Designing a minibinder against ribosomal protein L7ae

The target was the 50S ribosomal protein L7ae from Bacillota.

Target sequence: MQNVESGQNKETAKQTADRSSENKIRAYLGFSLRNKTLTLGTDGIEALKKGVRLLIADETIGATAKKRLIACAAEMKCPLYLYRGNIGVFISRPAVKAAALKDKNLADALEKTVRANEQWKLYSGGEI

Starting binder sequence: QEEEEEEDERKKALTKLFIQIVEKLDDPQQARSFGRRVMGAKSYKEAEEEFRRYLEAFEEEAQ

Structure prediction before any mutation:
């Protein structure tokens, strides 16, 4: 009986790079959560008065929540990145659809990582 | 107040070390698992020392 190699997909170099960047995203977000520099959820994010270095959210987050995040990004003068999937999966909390990074070094490292990943896009709809 | 400022500096130093570890490993999952284990069981000072030892060992193996 020949055992088939069924279910195997050859991965392109691009797919490998995207999976590697997703593993980095998991590492950075998990560390930020454990180091208490990650605030979860739109209500918690709006309660922050200062110190938001980077905002991330699901692209499919509801329109009202997205408007609140856009306003926060403008107030904090920080970027907002939108993810085509669910950001909560990276931290094993699938109910989470938005987060704020408060550590500059982690925010910079995460931003560098997500810029190279096609599943993430910088929100660019607001006037400065 | 002075104690909070020292802890914040330790958090920043530890964060920089973690990023270096993530950048040096072929598999960032190993860095994630290491960070979870160390941060969950140790003070920030002890975690910083573990991260430095890890980086030193990694560099020696890469030689």
């Amino acid at each position: 009986m020949q055992n088939v190699e069924s279910g195997q997909n050859k991965e392109t170099a691009k797919q490998t790079a995207d999976r590697s960047s997703e593993n980095k995203i998991r590492a950075y977000l998990g560390f930020s959560l454990r180091n208490k520099t990650l605030t979860l959820g739109t209500d918690g994010i709006e309660a922050l008065k200062k110190g938001v270095r980077l905002l991330i959210a699901d692209e499919t987050i509801g329109a009202t929540a997205k408007k609140r995040l856009i306003a926060c990004a403008a107030e904090m003068k920080c970027p907002l990145y939108l993810y085509r999937g669910n950001i909560g999966v990276f931290i094993s909390r699938p109910a989470v659809k938005a987060a704020a990074l408060k550590d500059k070094n982690l925010a910079d490292a995460l931003e560098k990582t997500v810029r190279a990943n096609e599943q993430w896009k910088l929100y660019s709809g607001g006037e400065i | 107040q002075e104690e909070e400022e020292e802890e914040d500096e330790r958090k920043k130093a530890l964060t920089k070390l973690f990023i270096q570890i993530v950048e040096k490993l072929d598999d960032p999952q190993q860095a994630r698992s290491f960070g979870r284990r160390v941060m969950g069981a140790k003070s920030y000072k002890e975690a910083e020392e573990e991260f430095r030892r890890y980086l030193e060992a990694f560099e020696e193996e890469a030689q």

All structures here were modeled, and every effect on binding is a prediction drawn from them, not a measurement.

The first mutant was K11E-free of any redesign of the fold, combining K11→E + I19→V + A31→I. In the binder's first helix, K11 grazed the target's N35 and I19 lay against Y28, N105, L106 and A109; A31, in the second helix, made no lasting contact. Predicted affinity increased, and all three substitutions were carried forward. I31 reached the target's S20, N23 and K24, V19 kept its partners except Y28, and E11 was out of contact. The binder's backbone also gained hydrogen bonds to the target's S20 and K24, and its R36 no longer sat beside the like-charged target R34. Filling space at position 31 plausibly helped, though no substitution was tested alone.

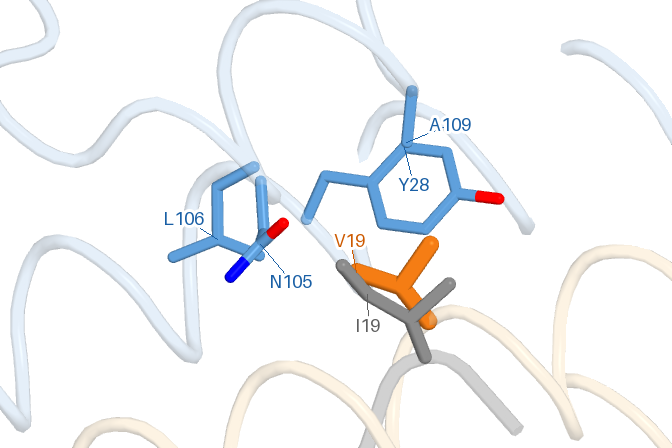
I19→V beside the target's Y28, N105, L106 and A109, with the old side chain gray, the new one orange and target residues blue. In every panel, a dashed line is a polar contact in that particular model; the discussion ignores those that don't recur across predictions.

K16→Y changed a first-helix lysine that rested on the target's N105. Predicted affinity decreased. The tyrosine touched the same residue, but binder T15 traded its hydrogen bond to the target's N35 for one to D103, and the backbone bonds from binder V22 and L25 to target K24 disappeared. The bulky ring may have shifted how the helix sat.

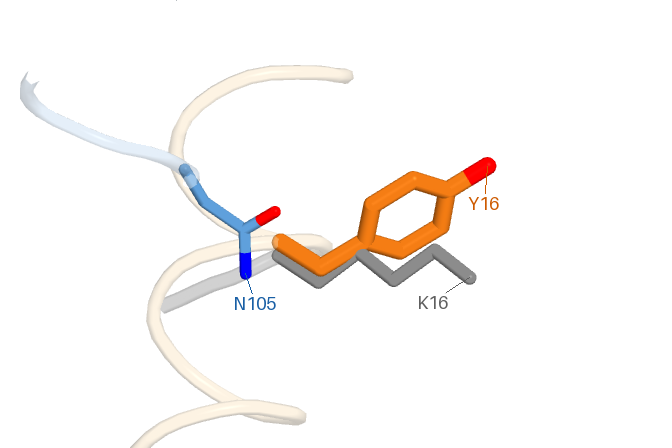
K16→Y next to the target's N105.

Further along that helix, V22→E replaced a valine nestled against the target's K24 and Y28. The result was a large decrease in predicted affinity. Glutamate kept the backbone hydrogen bond to K24 and the contact with Y28, but lost the close fit against K24 and formed no salt bridge with it. A charge in this snug spot probably gave up water without gaining a partner.

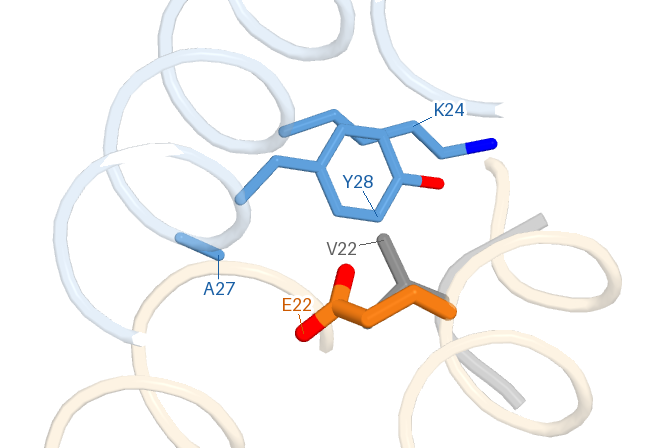
V22→E with the target's K24, A27 and Y28.

In the third helix, Y44→W replaced a tyrosine that hydrogen-bonded to the target's N35. Predicted affinity increased, and this mutant became the best design so far. Tryptophan gave up that bond but spread across the target's F31, R34 and N35. Its broader ring probably buried enough surface to outweigh both this loss and that of the backbone bond from binder V22 to target K24.

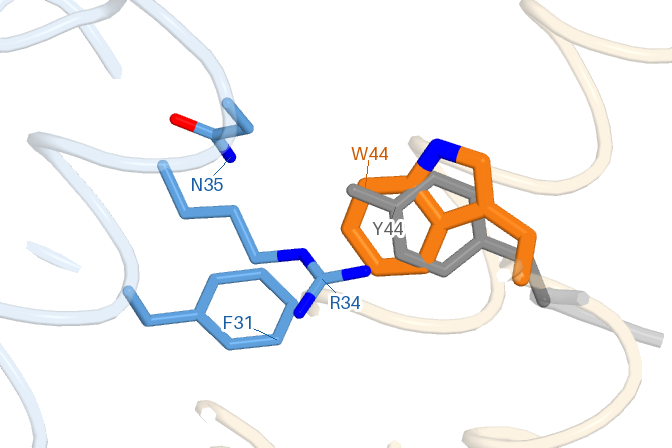
Y44→W with the target's F31, R34 and N35.

S43→N altered a loop serine that only brushed the target's R34. Predicted affinity stayed about the same, so serine was retained. Asparagine was just as peripheral, and a contact gained between binder K16 and target N105 brought no evident benefit.

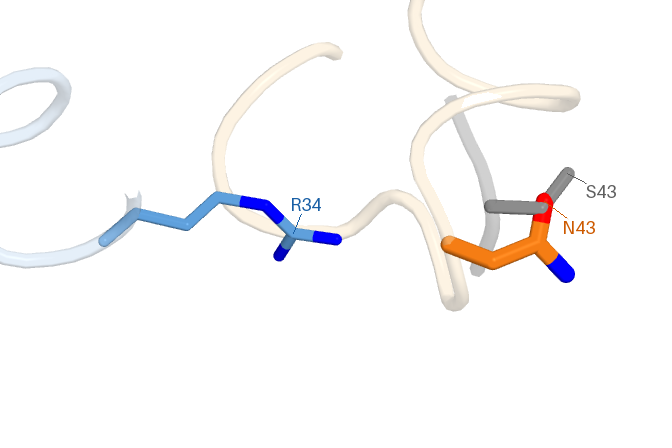
S43→N near the target's R34.

Next came M39→L + F51→I. The binder's M39, in the second helix, lay against the target's G30 and R34, while F51, in the third, skimmed the target's F31. The pair increased predicted affinity and joined the best design so far. L39 kept methionine's backbone hydrogen bond to R34 and now rested on G30 and F31, whereas I51 remained marginal. A branched hydrophobic side chain may suit that aromatic surface, although the effects of the two substitutions could not be separated.

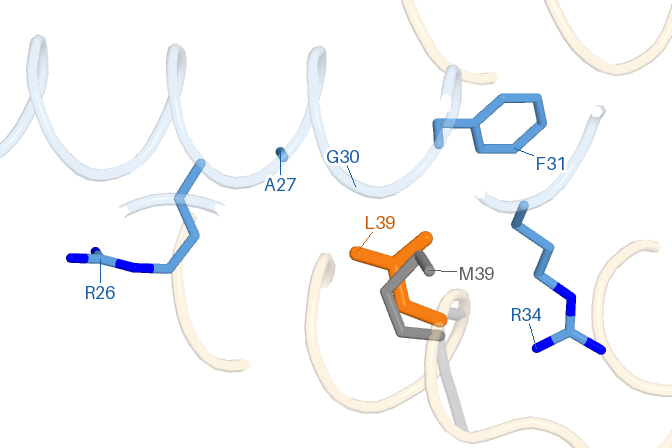
M39→L among the target's R26, A27, G30, F31 and R34.

G35→A + K42→P changed a second-helix glycine with no regular partner and a loop lysine at the fringe of the target's R34. There was no appreciable change in predicted affinity, and neither was kept. The new methyl group met the target's A27, while proline stayed at the fringe. Such a small added contact may have mattered little.

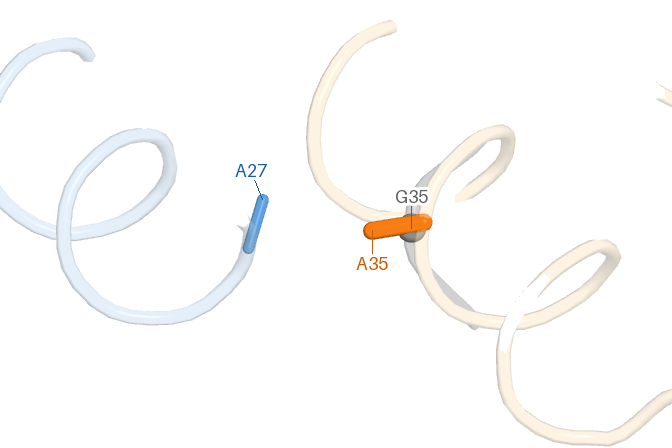
G35→A beside the target's A27.

L25→M + A41→K involved two binder loop residues whose backbones hydrogen-bonded to the target's K24 and R34, respectively. Predicted affinity was essentially unchanged, and the pair was set aside. Both bonds survived, as is reasonable for interactions that use the main chain and leave the side chain free to vary.

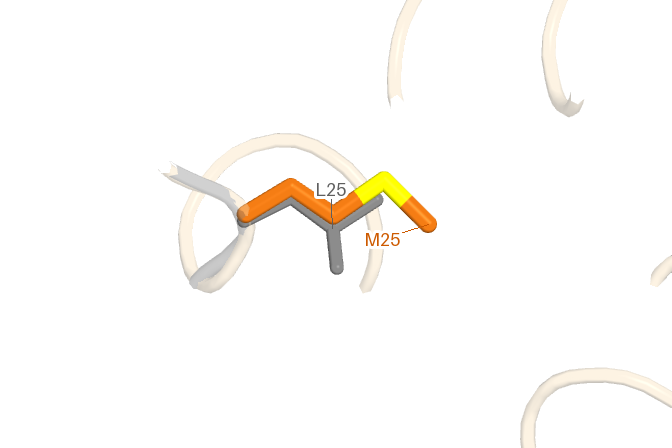
L25→M, with no target residue close enough to be drawn.

In F18→L + P28→E, the binder's first-helix F18 had lain on the target's A27 and F31. Its P28, early in the second helix, had fitted against the target's T16, R19 and S20, with a backbone hydrogen bond to N23. Predicted affinity decreased sharply. L18 touched the target's Y28 and F31, and E28 made a salt bridge with R19 but lost proline's other partners. Binder T15 again switched from the target's N35 to D103. The new charge pair apparently could not make up for a poorer fit at one or both sites.

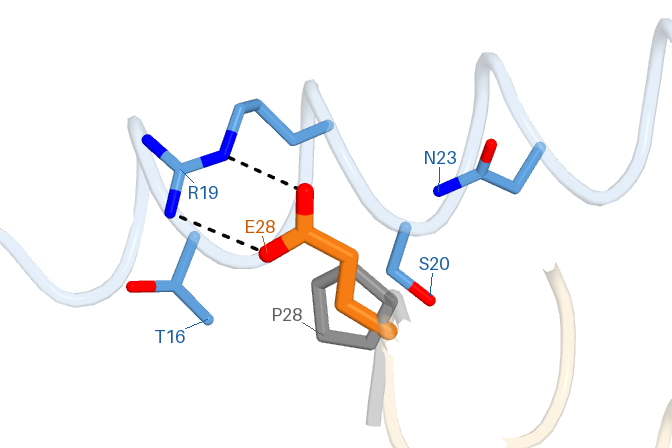
P28→E with the target's T16, R19, S20 and N23.

L25→Q + P28→S replaced the same proline along with the loop leucine whose backbone bonded to the target's K24. Again predicted affinity decreased greatly. Q25 preserved that bond, and S28 added hydrogen bonds to the target's N23 and the backbone of R19, but no longer reached T16. Proline's rigid, nonpolar ring may be worth more here than extra polar bonds, though a cost from glutamine could not be excluded.

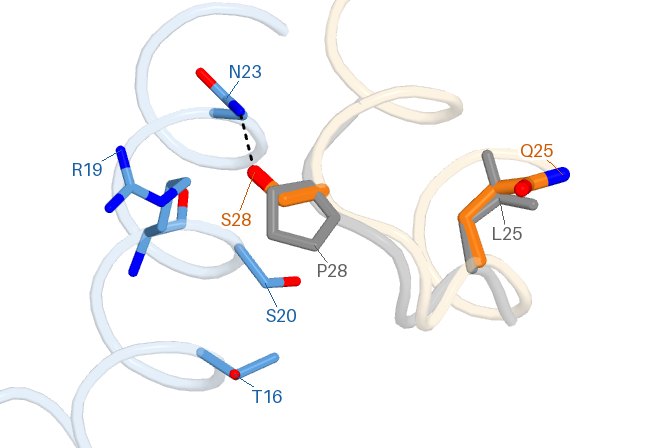
P28→S and L25→Q with the target's T16, R19, S20 and N23.

Q20→E + Q29→D + R32→A changed binder glutamines in the first and second helices, neither in sustained contact, and a second-helix arginine that grazed the target's N23. Predicted affinity held roughly level, and none was adopted. D29 formed a salt bridge with the target's R19, E20 stayed clear, and A32 remained marginal. The backbone bond from binder L25 to target K24 was lost, possibly offsetting any gain.

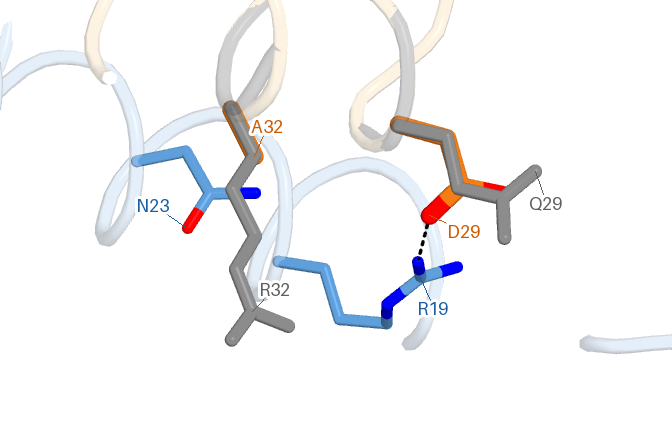
R32→A and Q29→D near the target's R19 and N23.

L25→A + D26→E + I31→F followed. The backbones of the binder's L25 and D26 bonded to the target's K24 and S20, and its I31 sat against S20, N23 and K24. This mutant showed a large decrease in predicted affinity. Both loop residues lost contact, F31 of the binder lay on the target's N23 and A27 instead, and binder P28 came away from T16 and R19. An oversized ring may have pried this end of the interface apart, but the loop substitutions could also have been responsible.

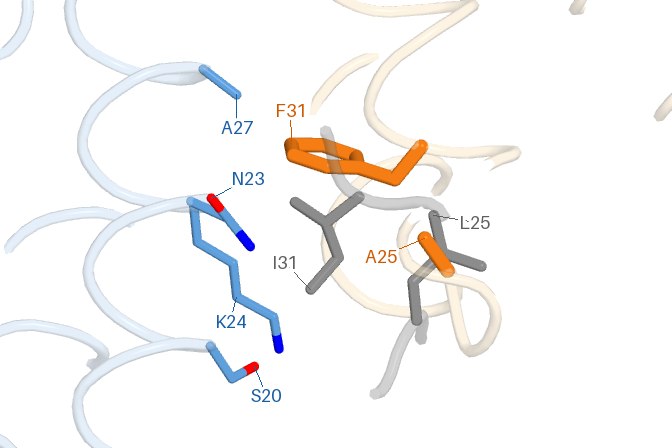
I31→F and L25→A with the target's S20, N23, K24 and A27.

In K12→M + E23→D + I31→V, the binder's K12 had brushed the target's N105, its E23 had formed a salt bridge with K112, and its I31 had covered S20, N23 and K24. Predicted affinity decreased. M12 made no lasting contact, D23 kept the salt bridge and added a backbone bond to K24, and V31 no longer reached S20. Valine may have been too short, consistent with isoleucine being the best-sized residue tried there, though the other substitutions clouded the comparison.

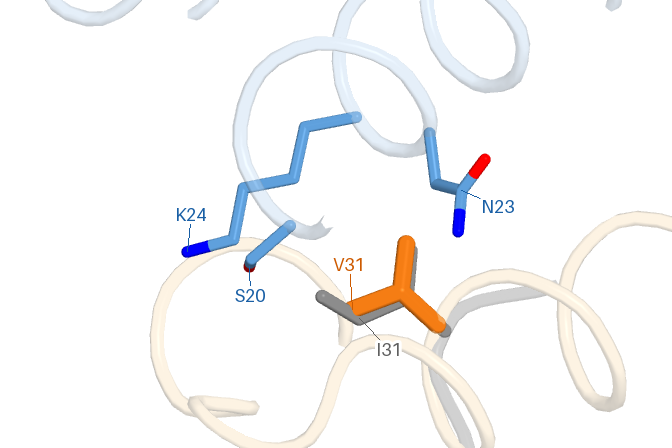
I31→V with the target's S20, N23 and K24.

S43→N was then tried on the design that now carried L39 and I51, where the serine still only skirted the target's R34. Once more, predicted affinity hardly moved. Asparagine made no closer approach, suggesting that this side chain contributed little.

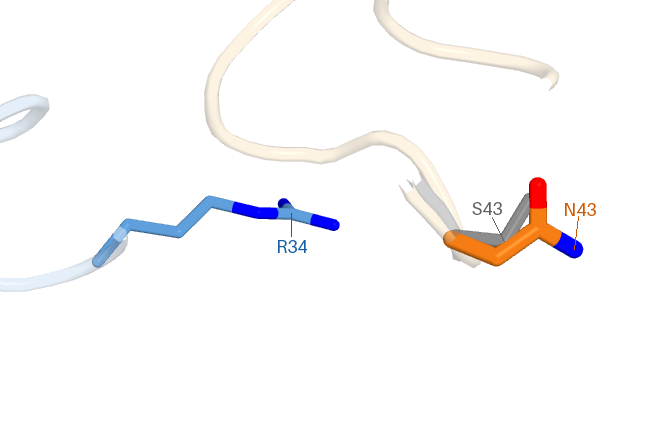
S43→N beside the target's R34.

F18→L + P28→A revisited the binder phenylalanine on the target's A27 and F31 and the proline against T16, R19, S20 and N23. A steep decrease in predicted affinity followed. L18 again exchanged A27 for the target's Y28, A28 lost T16, and binder V19 lost N105 and L106. Every proline replacement had now lost T16 and fared much worse, which pointed to the proline's importance. None was made alone, however, and F18→L might have shared the blame.

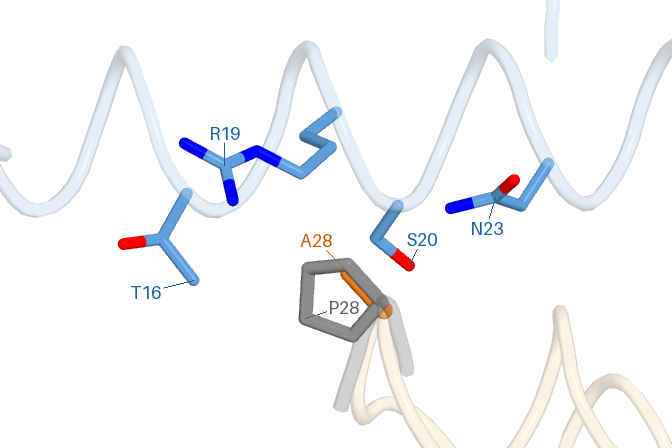
P28→A with the target's T16, R19, S20 and N23.

Q29→D was tested by itself, at a binder position with no regular target partner. Predicted affinity remained about the same, and glutamine stayed. Aspartate again formed a salt bridge with the target's R19. An exposed ion pair competes with water, which may explain why it added so little.

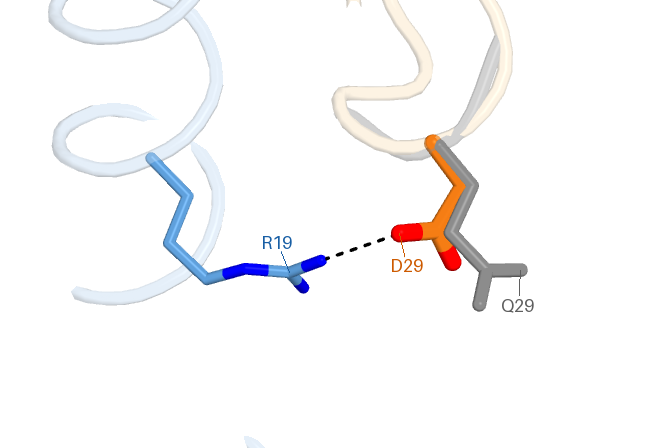
Q29→D and the target's R19.

T15→R + K42→E replaced a first-helix threonine that touched the target's F31 and L106 and hydrogen-bonded to N35, plus the loop lysine at the edge of R34. Predicted affinity decreased. R15 kept those interactions and added a salt bridge with the target's D103, E42 stayed peripheral, and binder V19 lost the target's N105. The contacts did not clearly explain the decrease, although confining a long, flexible arginine can be costly.

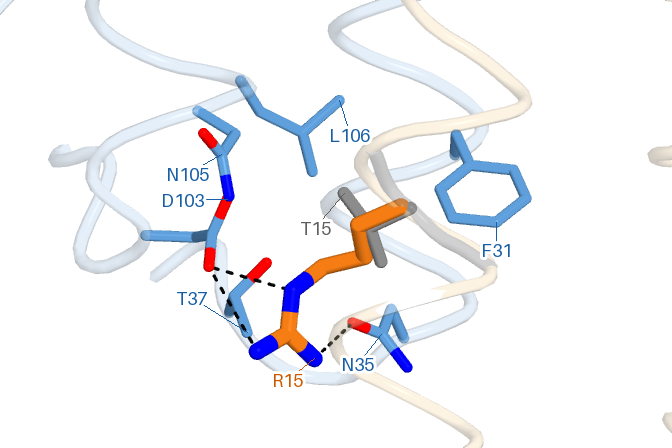
T15→R among the target's F31, N35, T37, D103, N105 and L106.

The best design overall carried K11→E + I19→V + A31→I + M39→L + Y44→W + F51→I. Its predicted affinity was far higher than that of the starting binder, and its interface was modeled with confidence.

Final binder sequence: QEEEEEEDEREKALTKLFVQIVEKLDDPQQIRSFGRRVLGAKSWKEAEEEIRRYLEAFEEEAQ

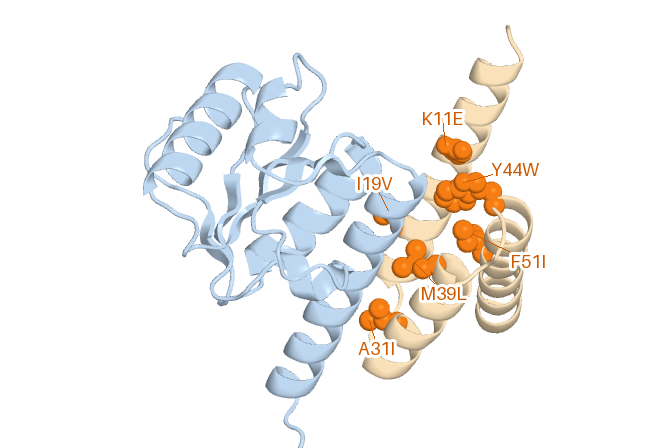
The final complex, with the target pale blue, the binder pale orange and side chains that differ from the start as orange spheres.

The predictions favor a binder that covers the target's F31 and its surroundings with closely fitting, mostly nonpolar side chains. Here these were T15, F18, V38, L39 and the broad ring of W44, with T15 also hydrogen-bonding to the target's N35. Compact hydrophobic residues suited the adjoining surface: binder V19 against the target's Y28, N105, L106 and A109, and binder V22 against K24 and Y28. For the target's stretch from T16 to K24, the favored designs had a rigid proline at binder position 28 and a medium-sized isoleucine at 31. Backbone hydrogen bonds to the target's S20, N23, K24 and R34, and a salt bridge from binder E23 to K112, completed the interface.

The predictions argue most directly against glutamate at binder position 22 and tyrosine at 16. Less certainly, because other substitutions came with them, they disfavor replacing P28 or F18, making I31 larger or smaller, and putting arginine at 15. New salt bridges to the target's R19 or D103 never came with higher predicted affinity, so on this surface a good fit appears to matter more than added charge pairs.